Stepwise mutation of a minibinder against a polyketide cyclase

The target is a polyketide cyclase from Pseudomonadota.

Target sequence: MSTFKNLAIVAAMMFFAPMAHATEPDQLERNKSLVTAFYEKALNEKDIDGAITMMGPTYKQHNARIPDGKDGFRQFFSAFKQRYPQSHSQIVRVIAEGDLVVLHVHMVIEPGTRGTAVMDIFRVENGKLVEHWDVLQPIPEDIPHSNTMF

Starting binder sequence: MSKKIIVEYLEPDEDNVLYRARVYAEGEEDYFEIIVREAISEETGEKIYEAVSYYSANGEKVLKLESEDLEEIKEKAEKFVIAIVDMLNMFQ

Folding the sequences together gives this model.
């Protein structure tokens, strides 16, 4: 059994180092912080123009009821701010992987109401928000267990 | 179960208004009103159409669009406001 062949295998394996590269922990934390700050600014502070400055050159919207782009964001959240000026959205948990950030949110549309469970997904590119998806489920009055949706 | 979205078309009450509608979820006291009017583009000085939408409770502007095509801007404004009201109704 030749030790020569084993040395060649080890040398070849040393060429993988760049391929094992994953999103750095610091970048994931920066992405989480960016998306959290954006969400607080838009949904709670209701500073729509301030939130738009955190977007990239484009902002692609996948919510089936919100118009596309920065203009669509402005249009919807201007209406939202006028209709629900006292809403508060609590970010329960934040998950990041690659260029995506997921927020699990308890949105209380009017103080004292049950609210809505929201899952938001944002894509970050070059330190800016560029894409958004979500799903929403109003919290039902009757739940067949004693746990919250959060 | 989401509420029905109502579009109530109104006669224009001013000379330069070409389209007027109110959009609301069934049972809501307040509405988003859409007004399309003739205007002059501040950028070009040419005639243009302007669509604005206001929230009835406070009169705040929530939409502003401009177009050289009247039928396009009427359709676009109506679609946008209906979609927005429908989304707001999902929080009910």
């Amino acid at each position: 059994m030749s030790t020569f062949k084993n040395l060649a295998i080890v040398a070849a394996m040393m060429f993988f180092a760049p391929m094992a590269h994953a999103t750095e922990p610091d970048q994931l934390e920066r992405n989480k912080s960016l998306v959290t700050a954006f969400y607080e600014k838009a949904l709670n502070e209701k500073d729509i123009d301030g939130a738009i400055t955190m977007m990239g050159p484009t902002y692609k919207q996948h919510n089936a009821r919100i118009p596309d782009g920065k203009d669509g964001f402005r249009q919807f959240f201007s209406a939202f701010k006028q209709r629900y000026p006292q809403s508060h959205s609590q970010i329960v948990r934040v998950i990041a992987e690659g260029d995506l950030v997921v927020l699990h949110v308890h949105m209380v549309i009017e103080p004292g109401t049950r609210g809505t469970a929201v899952m938001d997904i944002f894509r970050v590119e070059n330190g800016k928000l560029v894409e958004h998806w979500d799903v929403l489920q109003p919290i039902p009055e009757d739940i067949p267990h004693s746990n919250t949706m959060f | 179960m989401s509420k029905k979205i109502i579009v109530e078309y109104l006669e224009p009450d001013e000379d330069n208004v070409l389209y007027r509608a109110r959009v609301y979820a069934e049972g809501e006291e307040d509405y988003f009103e859409i007004i399309v009017r003739e205007a002059i583009s501040e950028e070009t000085g040419e005639k243009i159409y302007e669509a604005v939408s206001y929230y009835s409770a406070n009169g705040e502007k929530v939409l502003k669009l401009e177009s050289e095509d009247l039928e396009e801007i009427k359709e676009k404004a109506e679609k946008f406001v209906i979609a927005i009201v429908d989304m707001l109704n999902m929080f009910q």

Nothing here rests on binding measurements, and every structure and outcome is a prediction.

The first step, Met87Arg in the binder's helix, is predicted to be damaging relative to the starting design. The methionine lies against target Asn63, Arg65, Phe76 and Leu136. Arginine keeps Arg65 and Phe76 and reaches target Pro67, but gives up Asn63 and Leu136. A positive charge probably sits poorly among hydrophobic side chains and beside another arginine.

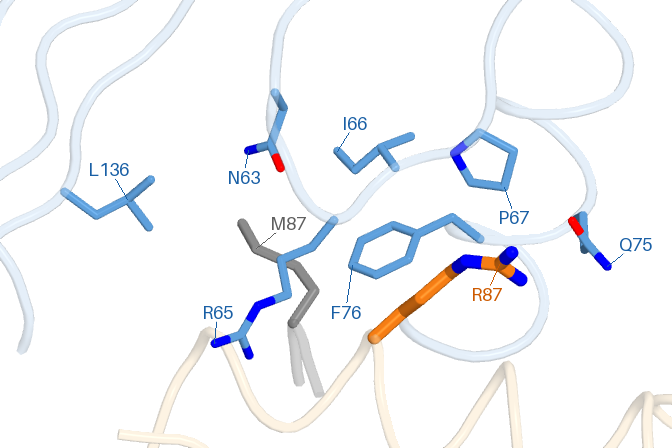
Binder Met87Arg, with the old side chain in gray, the new one in orange and target residues, including Asn63, Arg65, Phe76 and Leu136, in blue. Dashes in these pictures mark polar contacts in a single prediction; some don't hold up in repeat predictions, and the text doesn't count them.

Ala83Tyr, a helical turn earlier, is predicted to be strongly damaging. The alanine only grazes target Arg65, and the tyrosine variant cannot be placed reliably on the target. There may be too little room for a ring, although no dependable contacts are available to show this.

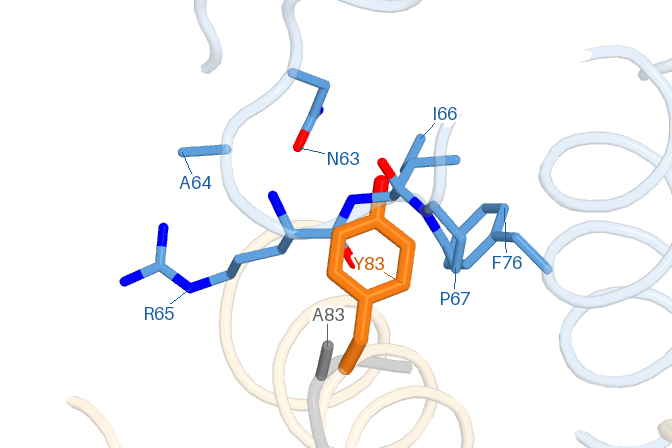
Binder Ala83Tyr, laid onto the earlier design's pose, near target Arg65, Pro67 and Phe76.

For Met87Asp, the prediction is severely damaging. The methionine's packing against target Asn63, Arg65, Phe76 and Leu136 gives way to an uncertain binding mode. Since both charges do worse at this position, the likely requirement is a nonpolar side chain.

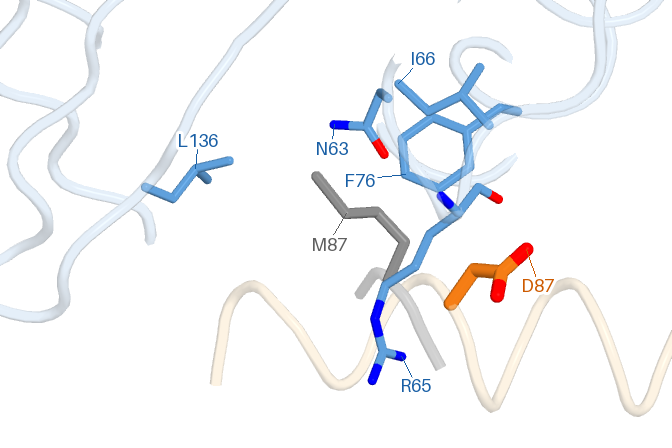
Binder Met87Asp with target Asn63, Arg65, Phe76 and Leu136.

Ala83Ser and Ile84Ser, made together in the helix, are predicted to be damaging. Beforehand, binder Ile84 rests on target Gln75 and Phe76 while Ala83 is marginal; afterward, the binder has no well-defined placement. Loss of hydrophobic surface is a plausible cause, but the two effects cannot be separated.

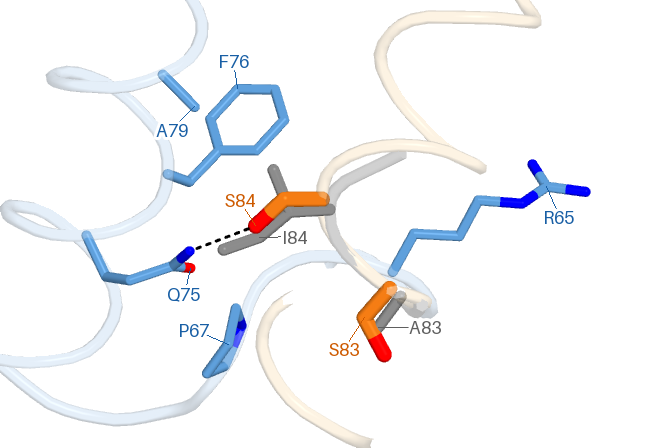
Binder Ala83Ser and Ile84Ser with target Arg65, Gln75 and Phe76.

The next step pairs Phe80Asn with Asp86Glu in the binder's helix and is predicted to be damaging. Originally, binder Phe80 meets target Pro67 and Gln75, and binder Asp86 forms a salt bridge with target Arg65. The variant docks differently, with the asparagine against target Thr113 and the glutamate paired with target Arg83, beside Tyr84 and Ile109. These contacts apparently do not compensate for the original arrangement.

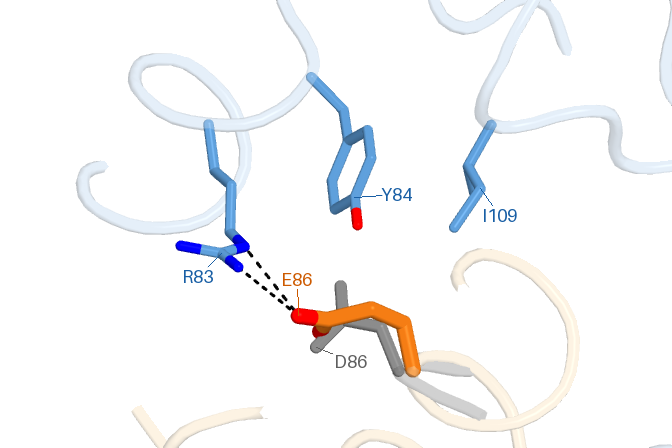
Binder Asp86Glu, with the old binder laid onto the new pose, near target Arg83, Tyr84 and Ile109.

Leu88Met, also in the helix, is predicted to be highly damaging. The leucine nestles among target Phe76, Ala79, Phe80, Arg83 and Tyr84, and its backbone hydrogen-bonds to Tyr84. With methionine, no reliable complex emerges. Both residues are hydrophobic, so leucine's branched shape may matter. The starting design remains the best design so far.

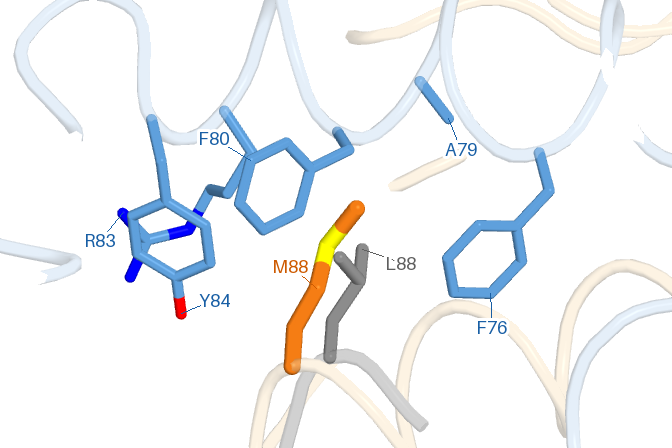
Binder Leu88Met with target Phe76, Ala79, Phe80, Arg83 and Tyr84.

Phe91Val, at the end of the helix, is predicted to be advantageous and is carried forward. The phenylalanine touches target Phe80, Tyr84, Met107, Ile109 and Leu136, of which valine keeps Phe80, Tyr84 and Ile109. The binder also shifts: its Phe32 gains target Arg83 and its Ala83 gains target Pro67, while its Ile84 leaves target Gln75 and Phe76. In this arrangement, binder Met87 lies against target Phe76, Ala79, Phe80 and Tyr84, and binder Met90 reaches target Phe76 and Leu136. The smaller side chain may let the helix settle so that its neighbors cover the hydrophobic surface more effectively.

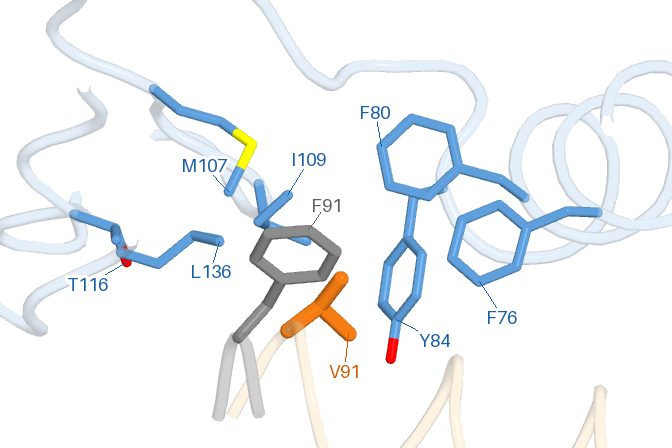
Binder Phe91Val with target Phe80, Tyr84, Met107, Ile109 and Leu136.

On this background, the helix mutations Asp86Ser and Asn89Asp are predicted to be strongly damaging. The salt bridge from binder Asp86 to target Arg65 becomes a hydrogen bond from serine. Binder Asn89 brushes the same arginine, whereas the new aspartate makes no lasting contact. The binder shifts again and loses the contacts with target Pro67, Ala79 and Arg83 gained in the previous step. That movement may explain the outcome, but it cannot be assigned to either mutation alone.

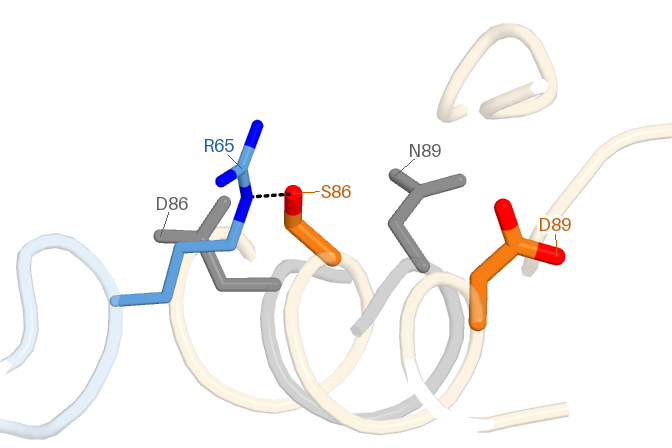
Binder Asp86Ser and Asn89Asp with target Arg65.

Met90Asp, near the end of the helix, is predicted to be damaging. Methionine spans target Arg65, Phe76 and Leu136, while aspartate touches only Arg65 and forms no salt bridge with it. The position seems to need enough nonpolar bulk to reach the hydrophobic residues beyond the arginine.

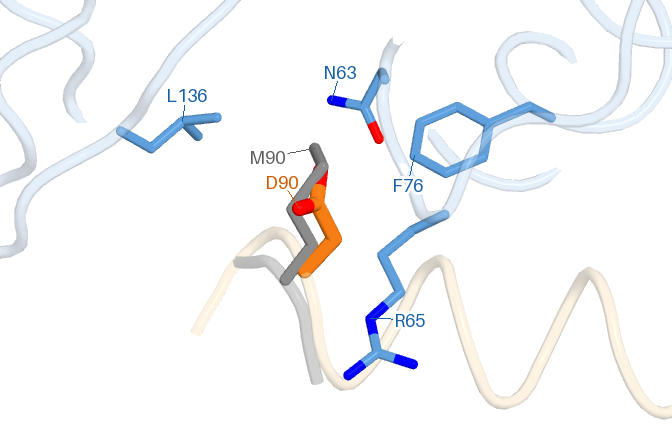
Binder Met90Asp with target Arg65, Phe76 and Leu136.

Combining Phe32Gln in the binder's third strand with Met90Arg is predicted to be severely damaging. In the best design so far, the phenylalanine covers target Ala79 and Arg83, and the methionine covers target Arg65, Phe76 and Leu136. The variant's position on the target is uncertain. Both mutations put polar groups in place of nonpolar packing, and either could be responsible.

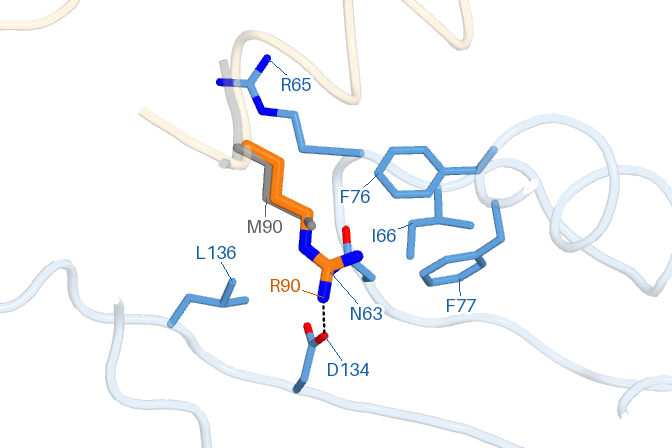
Binder Met90Arg with target Arg65, Phe76, Asp134 and Leu136.

Asp86Ala with Leu88Gln, both in the helix, is predicted to be damaging. Alanine still touches target Arg65 but cannot form the salt bridge, and glutamine only skims target Arg83 and Tyr84, where leucine had packed. The binder moves, bringing its Lys3 and Ile5 to target Arg65 while its Glu28 and Phe32 lose target Arg83. Weaker engagement around Arg83 may outweigh the new contacts.

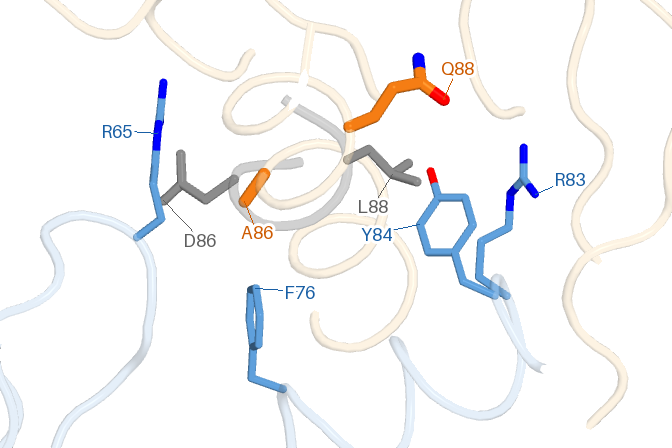
Binder Asp86Ala and Leu88Gln with target Arg65, Arg83 and Tyr84.

The prediction for Met87Gly is strongly damaging. Methionine fills the space between target Phe76, Ala79, Phe80 and Tyr84, whereas glycine has only glancing contact with target Arg65 and Phe76. Binder Ile84 and Leu88 regain target Phe76, evidently without making up the loss. As with the charged replacements, the result points to a need for hydrophobic bulk, and glycine may also destabilize the helix.

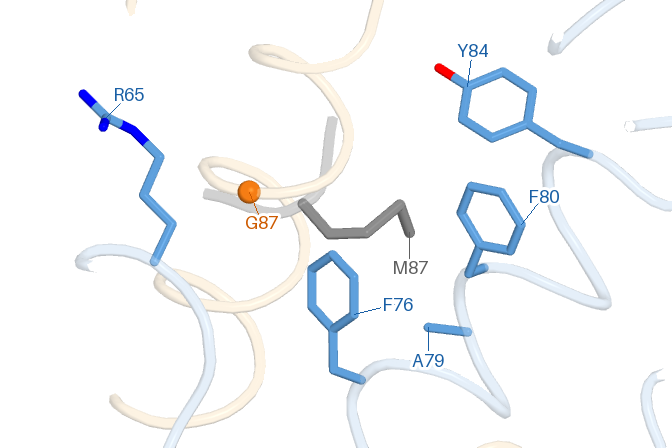
Binder Met87Gly with target Phe76, Ala79, Phe80 and Tyr84.

Leu88Arg is predicted to be highly damaging. The leucine lies against target Arg83 and Tyr84, and the arginine variant has no trustworthy placement. Repulsion from Arg83 could contribute, but uncharged methionine also fared badly here, so loss of leucine's shape is the more general interpretation.

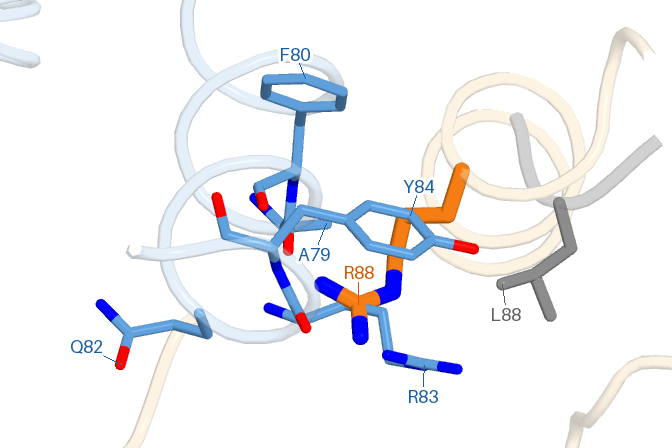
Binder Leu88Arg, laid onto the earlier design's pose, near target Arg83 and Tyr84.

Lys61Thr, in the loop before the binder's fifth strand, is predicted to be advantageous and joins Phe91Val in the best design so far. Neither lysine nor threonine makes a persistent contact with the target, so the contacts do not explain the gain.

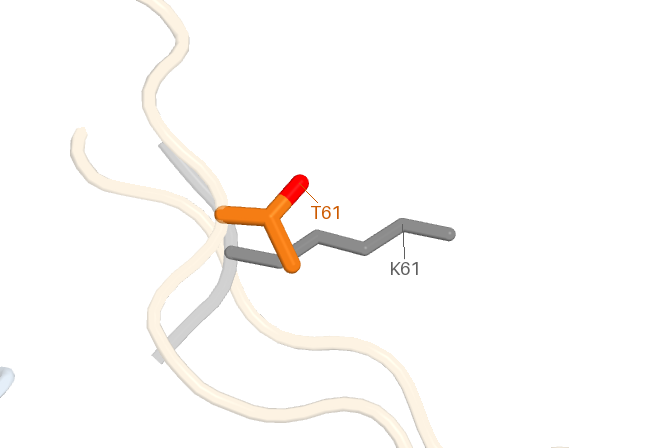
Binder Lys61Thr, with no target residue close enough to be drawn.

Tyr55Trp in the fourth strand and Asp86Ser in the helix are together predicted to be advantageous, and both are retained. Tryptophan keeps the tyrosine's packing against target Gln82 and Arg83 and adds a hydrogen bond to the Gln82 backbone. Serine stays against target Arg65 without the salt bridge. The larger ring may supply the gain, but neither mutation is tested alone. Because Asp86Ser also belongs to an earlier damaging pair, its effect seems to depend on, or be outweighed by, the accompanying changes.

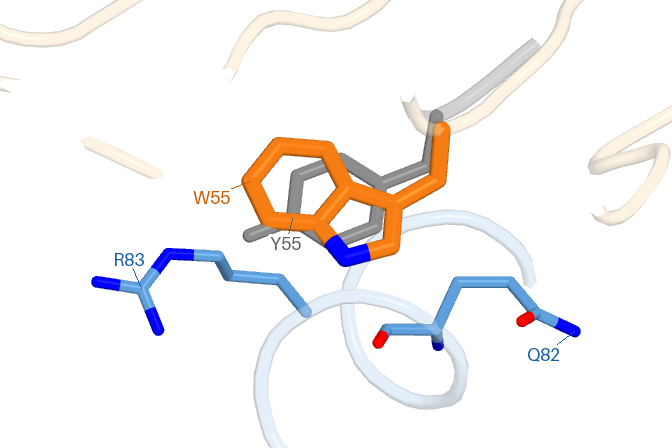
Binder Tyr55Trp with target Gln82 and Arg83.

The reversion Trp55Tyr, combined with Val62Pro in the fifth strand, is predicted to be severely damaging. Before the change, the tryptophan engages target Gln82 and Arg83 and the valine rests on target Ser78, Ala79 and Gln82. The variant cannot be positioned with confidence. Tyrosine is compatible with the earlier complexes, so suspicion falls on proline, which lacks a backbone amide hydrogen and often disrupts strands.

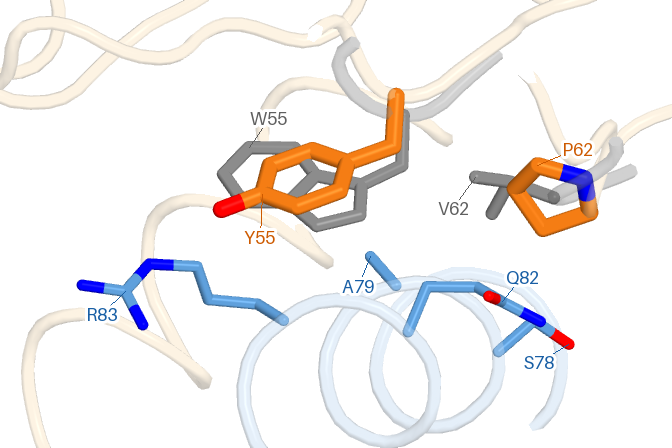
Binder Trp55Tyr and Val62Pro, laid onto the earlier design's pose, near target Ser78, Ala79, Gln82 and Arg83.

Phe80Leu and Met90Phe, both in the binder's helix, are predicted to be advantageous and enter the best design so far. Leucine preserves the contact with target Gln75. The new phenylalanine keeps target Arg65, Phe76 and Leu136 and exchanges Ile66 for Met107, while binder Asn58 loses its hydrogen bond to target Gln82. An aromatic ring plausibly fills this hydrophobic patch better than a flexible methionine, although the gain belongs to the pair.

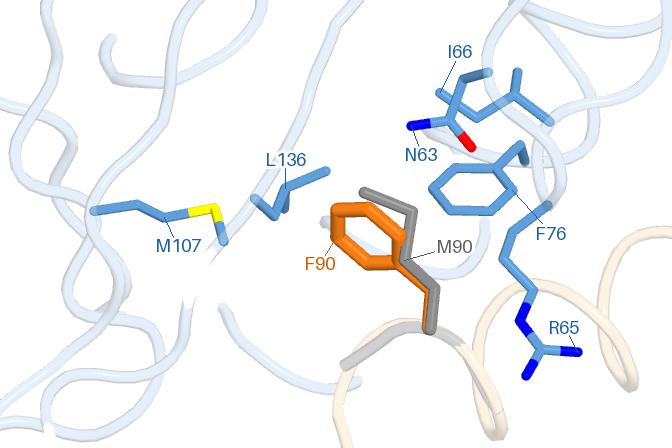
Binder Met90Phe with target Arg65, Ile66, Phe76, Met107 and Leu136.

Trp55Asp together with Phe90Val is predicted to be strongly damaging. In place of the tryptophan's packing against target Gln82 and Arg83, aspartate touches and hydrogen-bonds to Gln82 and forms a salt bridge with Arg83, but binder Glu28 loses its own bridge to that arginine. Valine retains target Arg65 and Phe76 but falls short of Met107 and Leu136. The variant thus appears to swap one salt bridge for another while surrendering nonpolar surface.

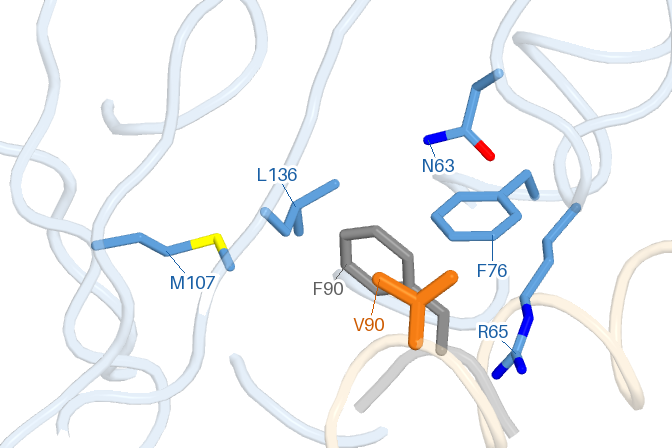
Binder Phe90Val with target Arg65, Phe76, Met107 and Leu136.

The best design overall carries Tyr55Trp, Lys61Thr, Phe80Leu, Asp86Ser, Met90Phe and Phe91Val. Together they are predicted to be highly advantageous relative to the start, and the interface is modelled with confidence.

Final binder sequence: MSKKIIVEYLEPDEDNVLYRARVYAEGEEDYFEIIVREAISEETGEKIYEAVSYWSANGETVLKLESEDLEEIKEKAEKLVIAIVSMLNFVQ

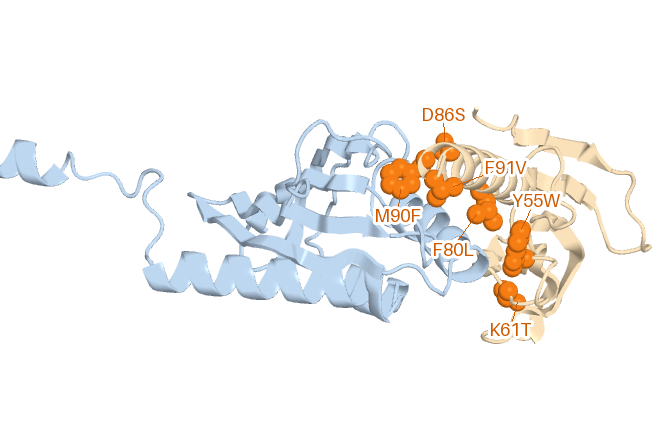
The final complex, with the target in pale blue, the binder in pale orange and side chains that differ from the start as orange spheres.

The predictions favor a binder whose helix presents well-fitted hydrophobic side chains to target Phe76, Phe80, Tyr84, Met107, Ile109 and Leu136. On the binder, this means a long nonpolar residue at position 87 (methionine), a bulky one at 90 (phenylalanine) and a compact one at 91 (valine). Binder Ala83 is best kept small beside target Pro67, and Leu88 is worth preserving even though it is not among the final contacts. Serine can serve at binder position 86 without a salt bridge to target Arg65, as can leucine at position 80 against target Gln75.

Outside the helix, the predictions favor aromatic residues at binder positions 32 and 55 and valine at 62, which together cover target Ser78, Ala79, Gln82 and Arg83. Binder Glu28 pairs with target Arg83, and threonine is favored at binder position 61 for reasons the contacts do not reveal. The binder changes to avoid are a charge or glycine at 87, aspartate at 90, tyrosine at 83, and methionine or arginine at 88. On the weaker evidence of paired mutations, the predictions also disfavor proline at 62, arginine or valine at 90, and polar replacements for the rings at 32 and 55.